Substitutions in an antibody Fv modelled against a DUF2849 protein

The starting design was an antibody Fv whose heavy chain (HC) and light chain (LC) both rested on the target, a DUF2849 domain-containing protein from Alphaproteobacteria.

Target: MALKIITANKVKNGAVVYLSAEKWSERINDSAVSSSEKEEKKLEEKAKKSVETQVVIDPYLIEVIQKNGNIVPTRYRELIRAKGPTTDPKLKKNN

Starting design: VH: EVQLVESGGGLVQPGGSLRLSCATSGYFSSRDIMHWMRQAPGKGLEWVAGIFPDNGRTSYADSVKGRFTISVDKSKNTLYLQMNSLRAEDTAVYYCARERLGFLTGGGPLFGVWGQGTLVTVSS VL: DIQMTQSPSSLSASVGDRVTITCRASQDISRYLNWYQQKPGKAPKLLIYYASRLQSGVPSRFSGSGSGTDYTLTISSLQPEDFATYYCQQDRYDTLTFGAGTKVEIK

This is the structural model for those sequences.
Amino acid sequence: MALKIITANKVKNGAVVYLSAEKWSERINDSAVSSSEKEEKKLEEKAKKSVETQVVIDPYLIEVIQKNGNIVPTRYRELIRAKGPTTDPKLKKNN
Amino acid sequence: EVQLVESGGGLVQPGGSLRLSCATSGYFSSRDIMHWMRQAPGKGLEWVAGIFPDNGRTSYADSVKGRFTISVDKSKNTLYLQMNSLRAEDTAVYYCARERLGFLTGGGPLFGVWGQGTLVTVSS
Amino acid sequence: DIQMTQSPSSLSASVGDRVTITCRASQDISRYLNWYQQKPGKAPKLLIYYASRLQSGVPSRFSGSGSGTDYTLTISSLQPEDFATYYCQQDRYDTLTFGAGTKVEIK
């Protein structure tokens, strides 16, 4: 089962944020990680409540791996969204 | 719902230049990546270039590197493609397309917004 | 560049037929694979994203499957409006790649 986390944007300032166990963090490494469909649904439910209370907008799941204690998106676009220019050459194609 | 409208296509001689524009009806968000795609007459789809409007990072197909430049003007909600040193094989309908990040909330399409295209013909 | 090998390049089928189109990537694309339908003179229409997720408004007769490098689009019972060209496309990396397309024609 692929590992997944939830990202969104803060209503107040538009910042890119990630759902942690209790709050939304700008640091991807604080994310609550789902490893099952049941855990995914729990995270989605928390995110939905945060939309209803106007904390965030546009929450969505992304696929990640855990690498040397870090949470790393498996898709280039999500890596760039998390921390700007990527240093992971496996996600960049042709240089 | 956002709409994309391309303009700037036309007939040009080999070695010439054109600038394509793609007007958007909405603002660029941090979830957006903007792309140019093209399709030569009777041929398949080809990705040309992409840009993250937030930070200006770009990527290009090998076939256009060094000749084409993708850019955005966020204040005008407009995507551009500057095409230099045009060749006959650049003849195509050029589409702009919006990639929007997200798989869940809203159910929105990743590449669900495309313009209708603008024709570029490179011919002597 | 990532190469996307799509097959067949064309096929003929009758209404009601089951149609299968395949797409192979030259390296792992981790299910970051989209399917498009295109009719003459029109922009492409997204059908499936993330290998198997159906775009809103797309009929349930379309389905996608696969992982790693091998992916499949299936039309369970072909309808008259499904005669078109179909493209796969990877979006895992900073460059994007389309397959060459599969033209589905009426028999």

Numbering is sequential along each chain, and residues without an HC or LC label are the target's. The LC lay mainly against T74 to R77 and K90 to K93. The HC reached D58, Y60 and L61 and covered the helix bearing R77, I80 and R81. All structures and outcomes were computed, not measured, with each effect judged by comparing modelled interfaces. Each mutant was built on the best design so far, called the parent.

Mutant 1 was HC L104K/LC Y32D. HC L104, in CDR-H3, had packed on L61, while LC Y32, in CDR-L1, had hydrogen-bonded to T74 and lain against T74 and R75. Predicted binding was weaker. The pose shifted, the lysine only grazed D58 and Y60, and the aspartate formed a salt bridge with R75 but lost T74. The new charge pair apparently could not repay the lost packing.

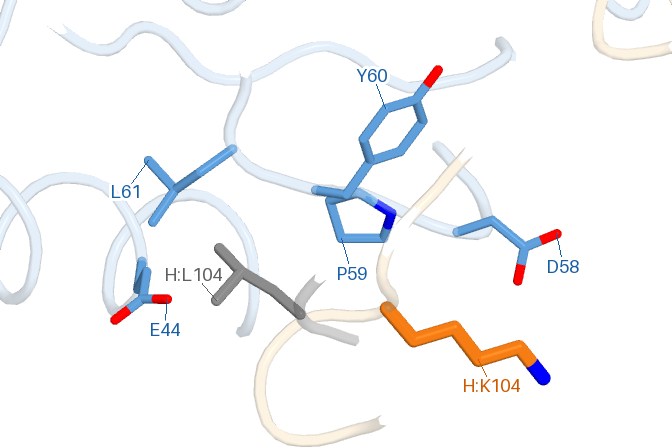
HC L104K near D58, Y60 and L61, with the old side chain in gray, the new in orange and target residues in blue. Only one of the repeated predictions is pictured each time, with dashes for its possible hydrogen bonds; some don't hold up in repeat predictions, and the text doesn't count them.

Mutant 2 was HC R31Y/LC D94Y. HC R31, in CDR-H1, had paired with D58 and packed on Y60. LC D94, in CDR-L3, had touched Y76 and K92 and hydrogen-bonded to the K93 backbone. Modelled binding to the target was greatly reduced. No reliable pose emerged, so neither tyrosine could be singled out.

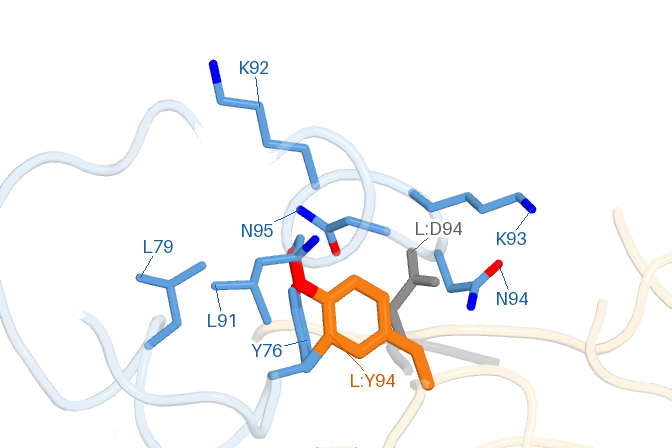
LC D94Y with Y76, K92 and K93.

Mutant 3 was HC F103D/HC F111I, replacing two CDR-H3 phenylalanines that had no lasting target contact. The complex was predicted to be more stable, and this became the parent. In a shifted pose, HC D103 made a backbone-to-backbone hydrogen bond with strand residue L61, and HC S30 gained one to D58. HC I111 stayed clear of the target. The gain may have come from reseating the loop, though neither substitution was tested alone.

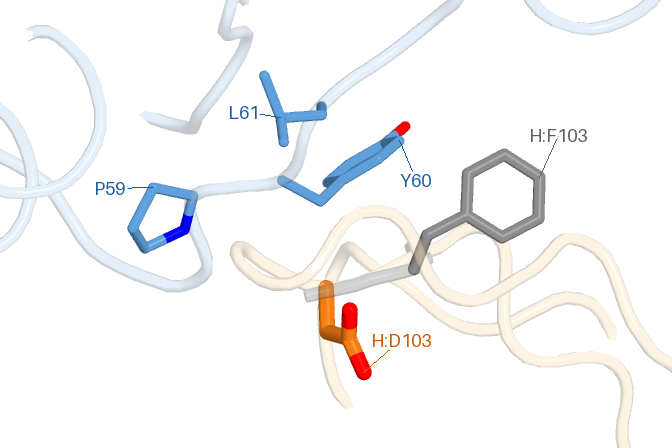
HC F103D beside P59, Y60 and L61.

Mutant 4 was HC R57K/HC S59N, in CDR-H2. HC R57 had packed on I80, G84 and T86 and hydrogen-bonded to the G84 backbone, whereas HC S59 had only brushed R77. Predicted affinity roughly matched the parent's, and the parent was kept. The pose moved, leaving the lysine with I80 alone, while the asparagine hydrogen-bonded to Y76. Losses and gains may have cancelled.

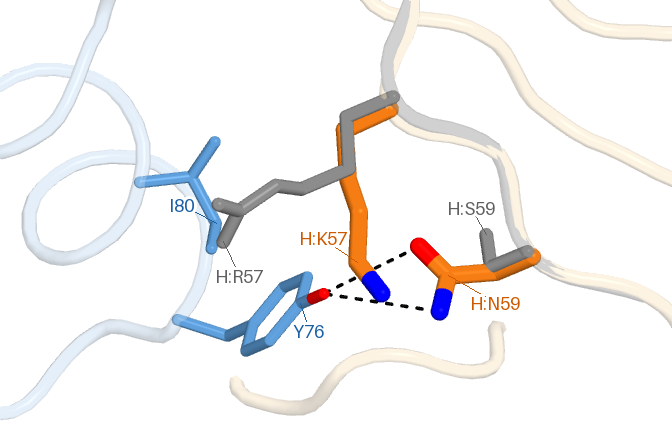
HC R57K/HC S59N with Y76 and I80, the old binder overlaid on the new pose.

Mutant 5 was HC I33V/HC D54S. HC I33, in CDR-H1, had packed on R77, and HC D54, in CDR-H2, had no regular partner. The model indicated a stronger interface, and the mutant became the parent. The valine only skimmed R77 and the serine N9, so the contacts did not explain the gain.

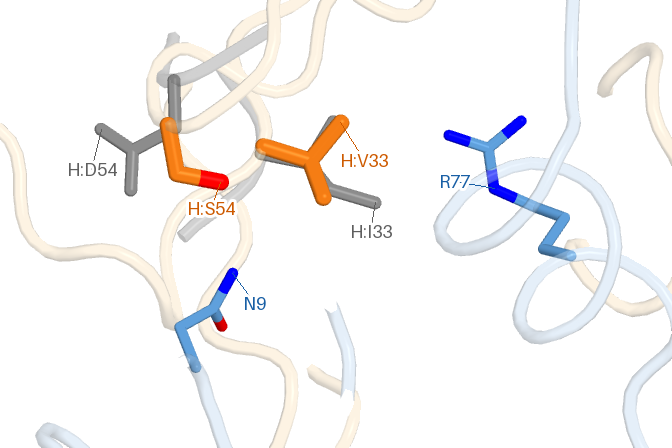
HC I33V/HC D54S with R77 and N9.

Mutant 6 was HC V33E/HC S59D, at two positions that had lightly touched R77. Predicted binding was much weaker. The glutamate formed a salt bridge with R77, but the aspartate found no partner, and the backbone bonds from HC S30 to D58 and HC D103 to L61 disappeared. With HC E99 already nearby, two more acids may have crowded too much negative charge together.

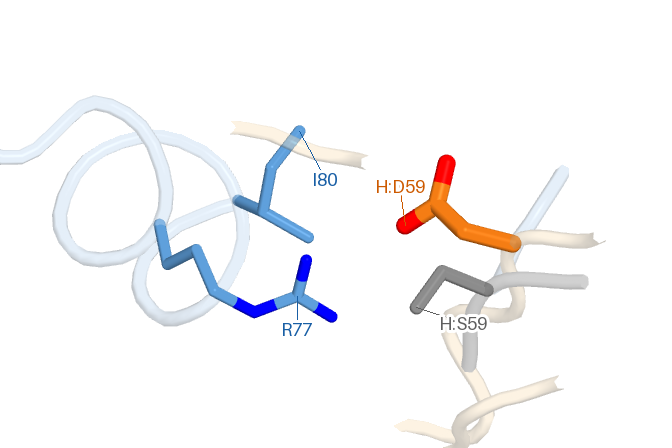
HC S59D near R77 and I80.

Mutant 7 was LC D94L. In this parent, the aspartate had packed on I80 and hydrogen-bonded through its backbone to R77. Modelled binding to the target was reduced. The leucine lost both contacts and lay against Y76 instead. An acid probably suited the neighbourhood of the positively charged R77 better, at least in this background.

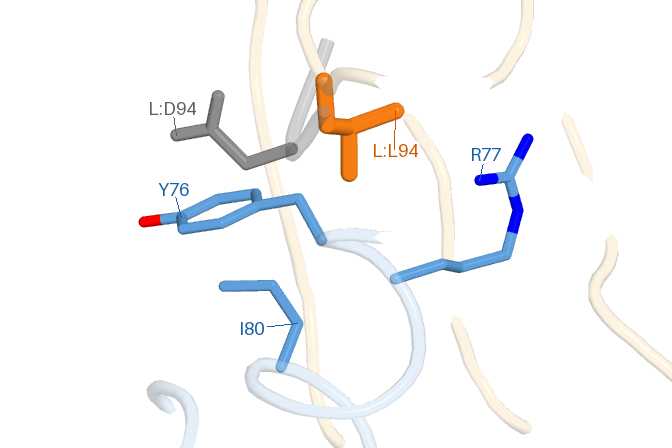
LC D94L with Y76, R77 and I80.

Mutant 8 was HC F52L/HC D103P. HC F52, in CDR-H2, had packed on R77 and R81, and HC D103 had made the backbone bond to L61. The complex was predicted to be far less stable. The leucine touched I80 and R81 but not R77, and the proline lost L61. Either could have been responsible, since leucine offers arginine no flat ring to lie on and proline has no backbone NH to donate.

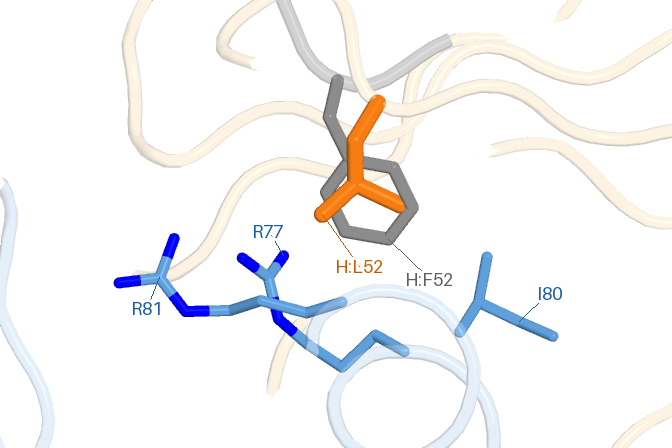
HC F52L with R77, I80 and R81.

Mutant 9 was LC T95P, at a CDR-L3 position with no persistent target contact in the parent. Predicted affinity increased, and the substitution was carried forward. The proline also stayed off the target, but LC D94 gained packing on Y76 and LC Y32 traded its hydrogen bond to T74 for one to E63, while LC D91 lost its salt bridge with R75. Proline restricts the backbone and may have held the loop in a favourable shape.

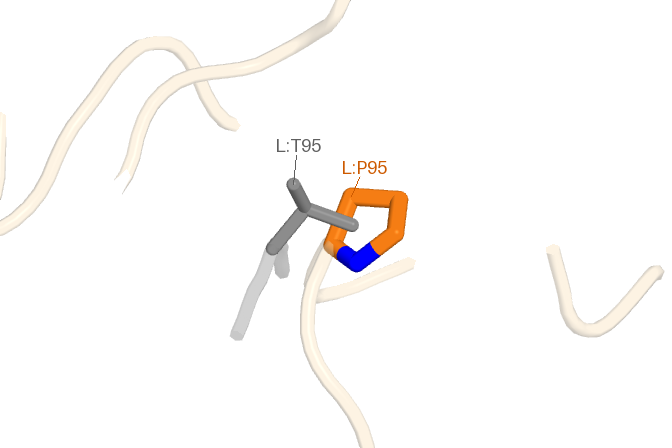
LC T95P, with no target residue close enough to be drawn.

Mutant 10 was HC D103N/LC D94L. HC D103 had bonded to the L61 backbone, and LC D94 by now packed on Y76 and I80 and formed a salt bridge with R77. The model left the interface about as strong as before, so the parent stayed. The asparagine kept the L61 bond, suggesting that it did not require a charge. The leucine made only glancing contacts, but LC D91 picked up salt bridges with R75 and R77, perhaps covering for the missing acid.

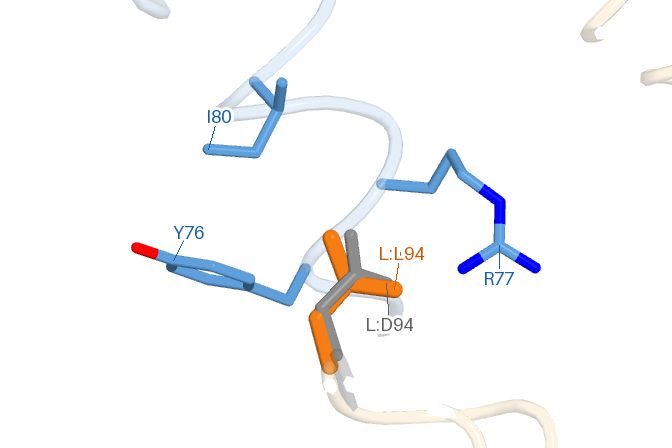
LC D94L in the newer parent, with Y76, R77 and I80.

Mutant 11 was HC R57K/HC L101H. HC R57 had run along I80 to G84 and hydrogen-bonded to N95 and the A82 and G84 backbones. HC L101, in CDR-H3, had packed on Y60. Predicted binding was weaker. The lysine kept both backbone bonds but lost N95, the histidine still touched Y60, and HC D103 let go of L61. Since lysine had been tolerated in mutant 4, the histidine may have unsettled CDR-H3, though this was not isolated.

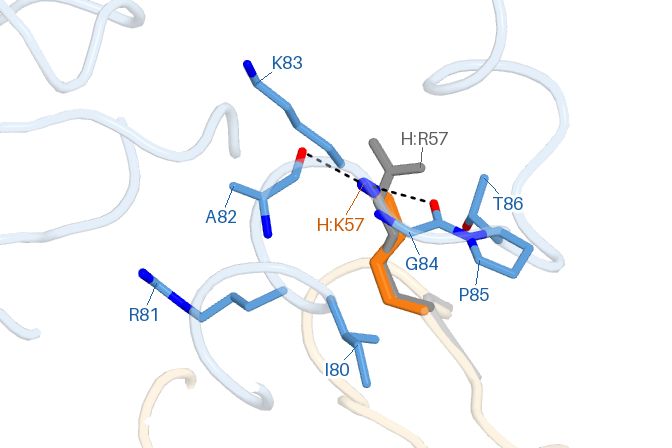
HC R57K along the stretch from I80 to T86.

Mutant 12 was HC I51L/HC L104V. HC I51, in CDR-H2, had no stable target contact, while HC L104 had nestled among I6, E44, A47, K48, P59 and Y60. Modelled binding to the target was reduced. HC L51 stayed out of contact, and the valine left that pocket, only grazing K4 and E63. A shorter, branched side chain probably filled the site poorly.

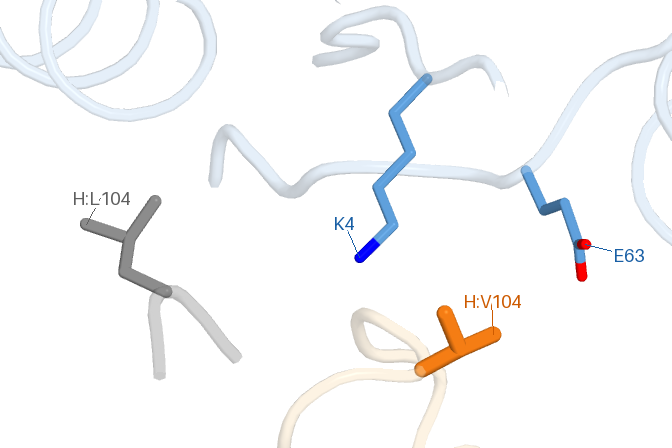
HC L104V with K4 and E63, the old binder overlaid on the new pose.

Mutant 13 was HC E99Y/LC D94S. HC E99, in CDR-H3, had formed salt bridges with R75 and R77, and LC D94 with R77. The complex was predicted to be far less stable. The model could not place the binder with confidence, plausibly because two acids facing these arginines were removed at once.

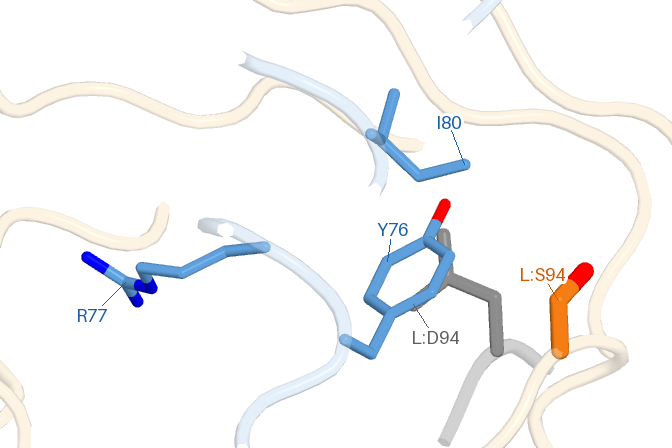
LC D94S with Y76, R77 and I80.

Mutant 14 was LC D94E/LC L96I, in CDR-L3. LC D94 had touched Y76 and I80 and paired with R77, which LC L96 had barely reached. Predicted affinity was close to the parent's, and neither substitution was kept. The glutamate retained Y76 and the salt bridge, and the isoleucine packed on R77. This site seemed to accept either length of acid.

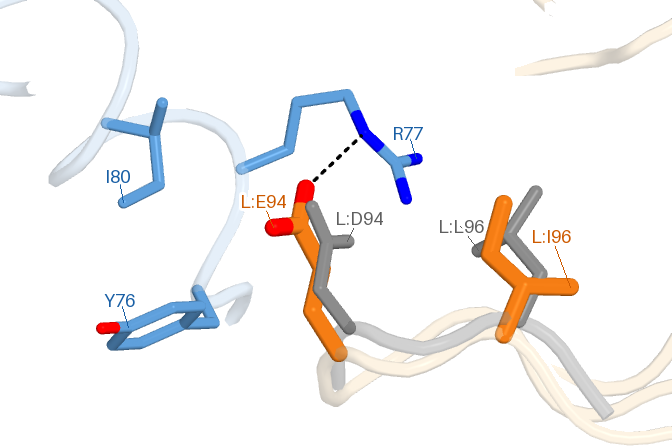
LC D94E/LC L96I with Y76, R77 and I80.

Mutant 15 was HC R57M/HC G102M. HC R57 had hydrogen-bonded to A82, G84 and N95, and HC G102, in CDR-H3, had just brushed Y60. The model indicated a much weaker interface. HC M57 kept only packing, on G84 and P85, while HC M102 touched L61 and the neighbouring HC D103 lost its bond there. Methionine cannot replace arginine's hydrogen bonds, and bulk in place of glycine may also have distorted the loop.

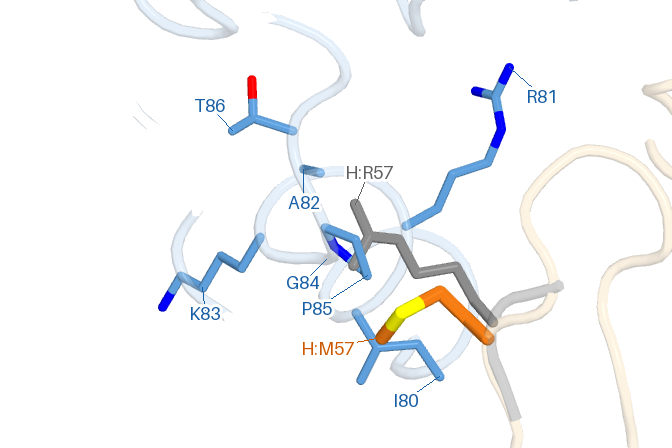
HC R57M beside I80 to T86.

Mutant 16 was HC E99D, shortening the acid that had bridged R75 and R77. Predicted binding was much weaker. The aspartate held neither arginine, and the salt bridge from LC D94 to R77 was lost too. The charge was unchanged, so the likely cause was that a side chain one carbon shorter could not reach.

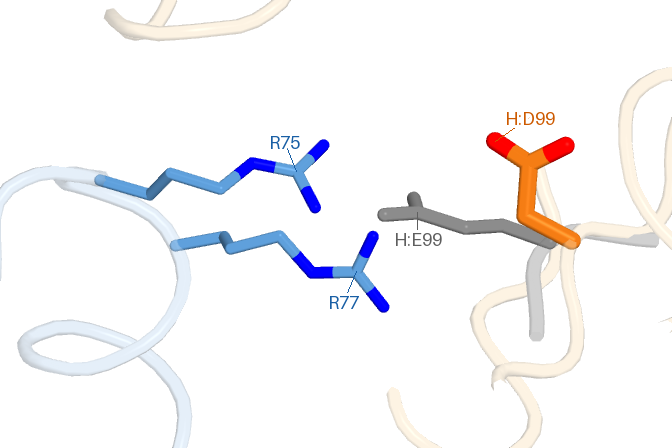
HC E99D with R75 and R77.

Mutant 17 was HC S30N/LC S30Q, in the first CDR of each chain. HC S30 had packed on N9 and hydrogen-bonded to D58, and LC S30 had scarcely touched T74. Modelled binding to the target was essentially unchanged, and the parent was retained. The asparagine reproduced the serine's contacts, and the glutamine's added packing on T74 brought no evident benefit.

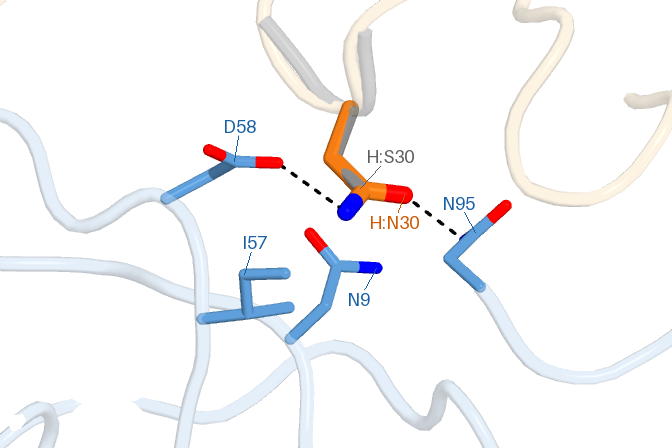
HC S30N with N9, I57, D58 and N95.

The best design overall was mutant 9, carrying HC I33V/HC D54S/HC F103D/HC F111I/LC T95P. Its interface was modelled with confidence, and its predicted binding was far stronger than that of the starting design.

Final design: VH: EVQLVESGGGLVQPGGSLRLSCATSGYFSSRDVMHWMRQAPGKGLEWVAGIFPSNGRTSYADSVKGRFTISVDKSKNTLYLQMNSLRAEDTAVYYCARERLGDLTGGGPLIGVWGQGTLVTVSS VL: DIQMTQSPSSLSASVGDRVTITCRASQDISRYLNWYQQKPGKAPKLLIYYASRLQSGVPSRFSGSGSGTDYTLTISSLQPEDFATYYCQQDRYDPLTFGAGTKVEIK

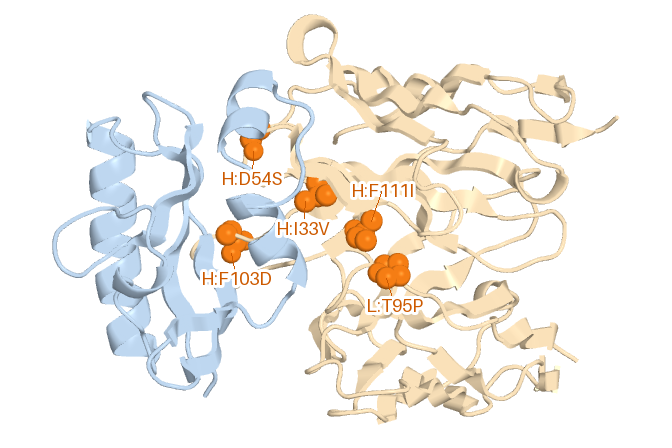
The final complex, with the target in pale blue, the binder in pale orange and side chains that differ from the start as orange spheres.

The predictions favoured a binder that met R75 and R77 with well-placed acids. Glutamate at HC 99 was the clearest requirement, whereas LC 94 took aspartate or glutamate, and leucine only in one background. Around the strand bearing Y60 and L61, they favoured leucine at HC 101 and HC 104, glycine at HC 102, and aspartate or asparagine at HC 103 with its backbone bonded to L61. Along R77 to G84, they favoured an aromatic ring at HC 52 and a long hydrogen-bond donor such as arginine at HC 57. Serine or asparagine at HC 30 served D58, and proline at LC 95 helped without touching the target. Most of these preferences came from paired substitutions and so remain inferences.

The predictions argued against shortening HC E99, adding acids at both HC 33 and HC 59, and the paired changes that broke the L61 backbone bond or replaced HC L104. A new salt bridge did not by itself mark a better design.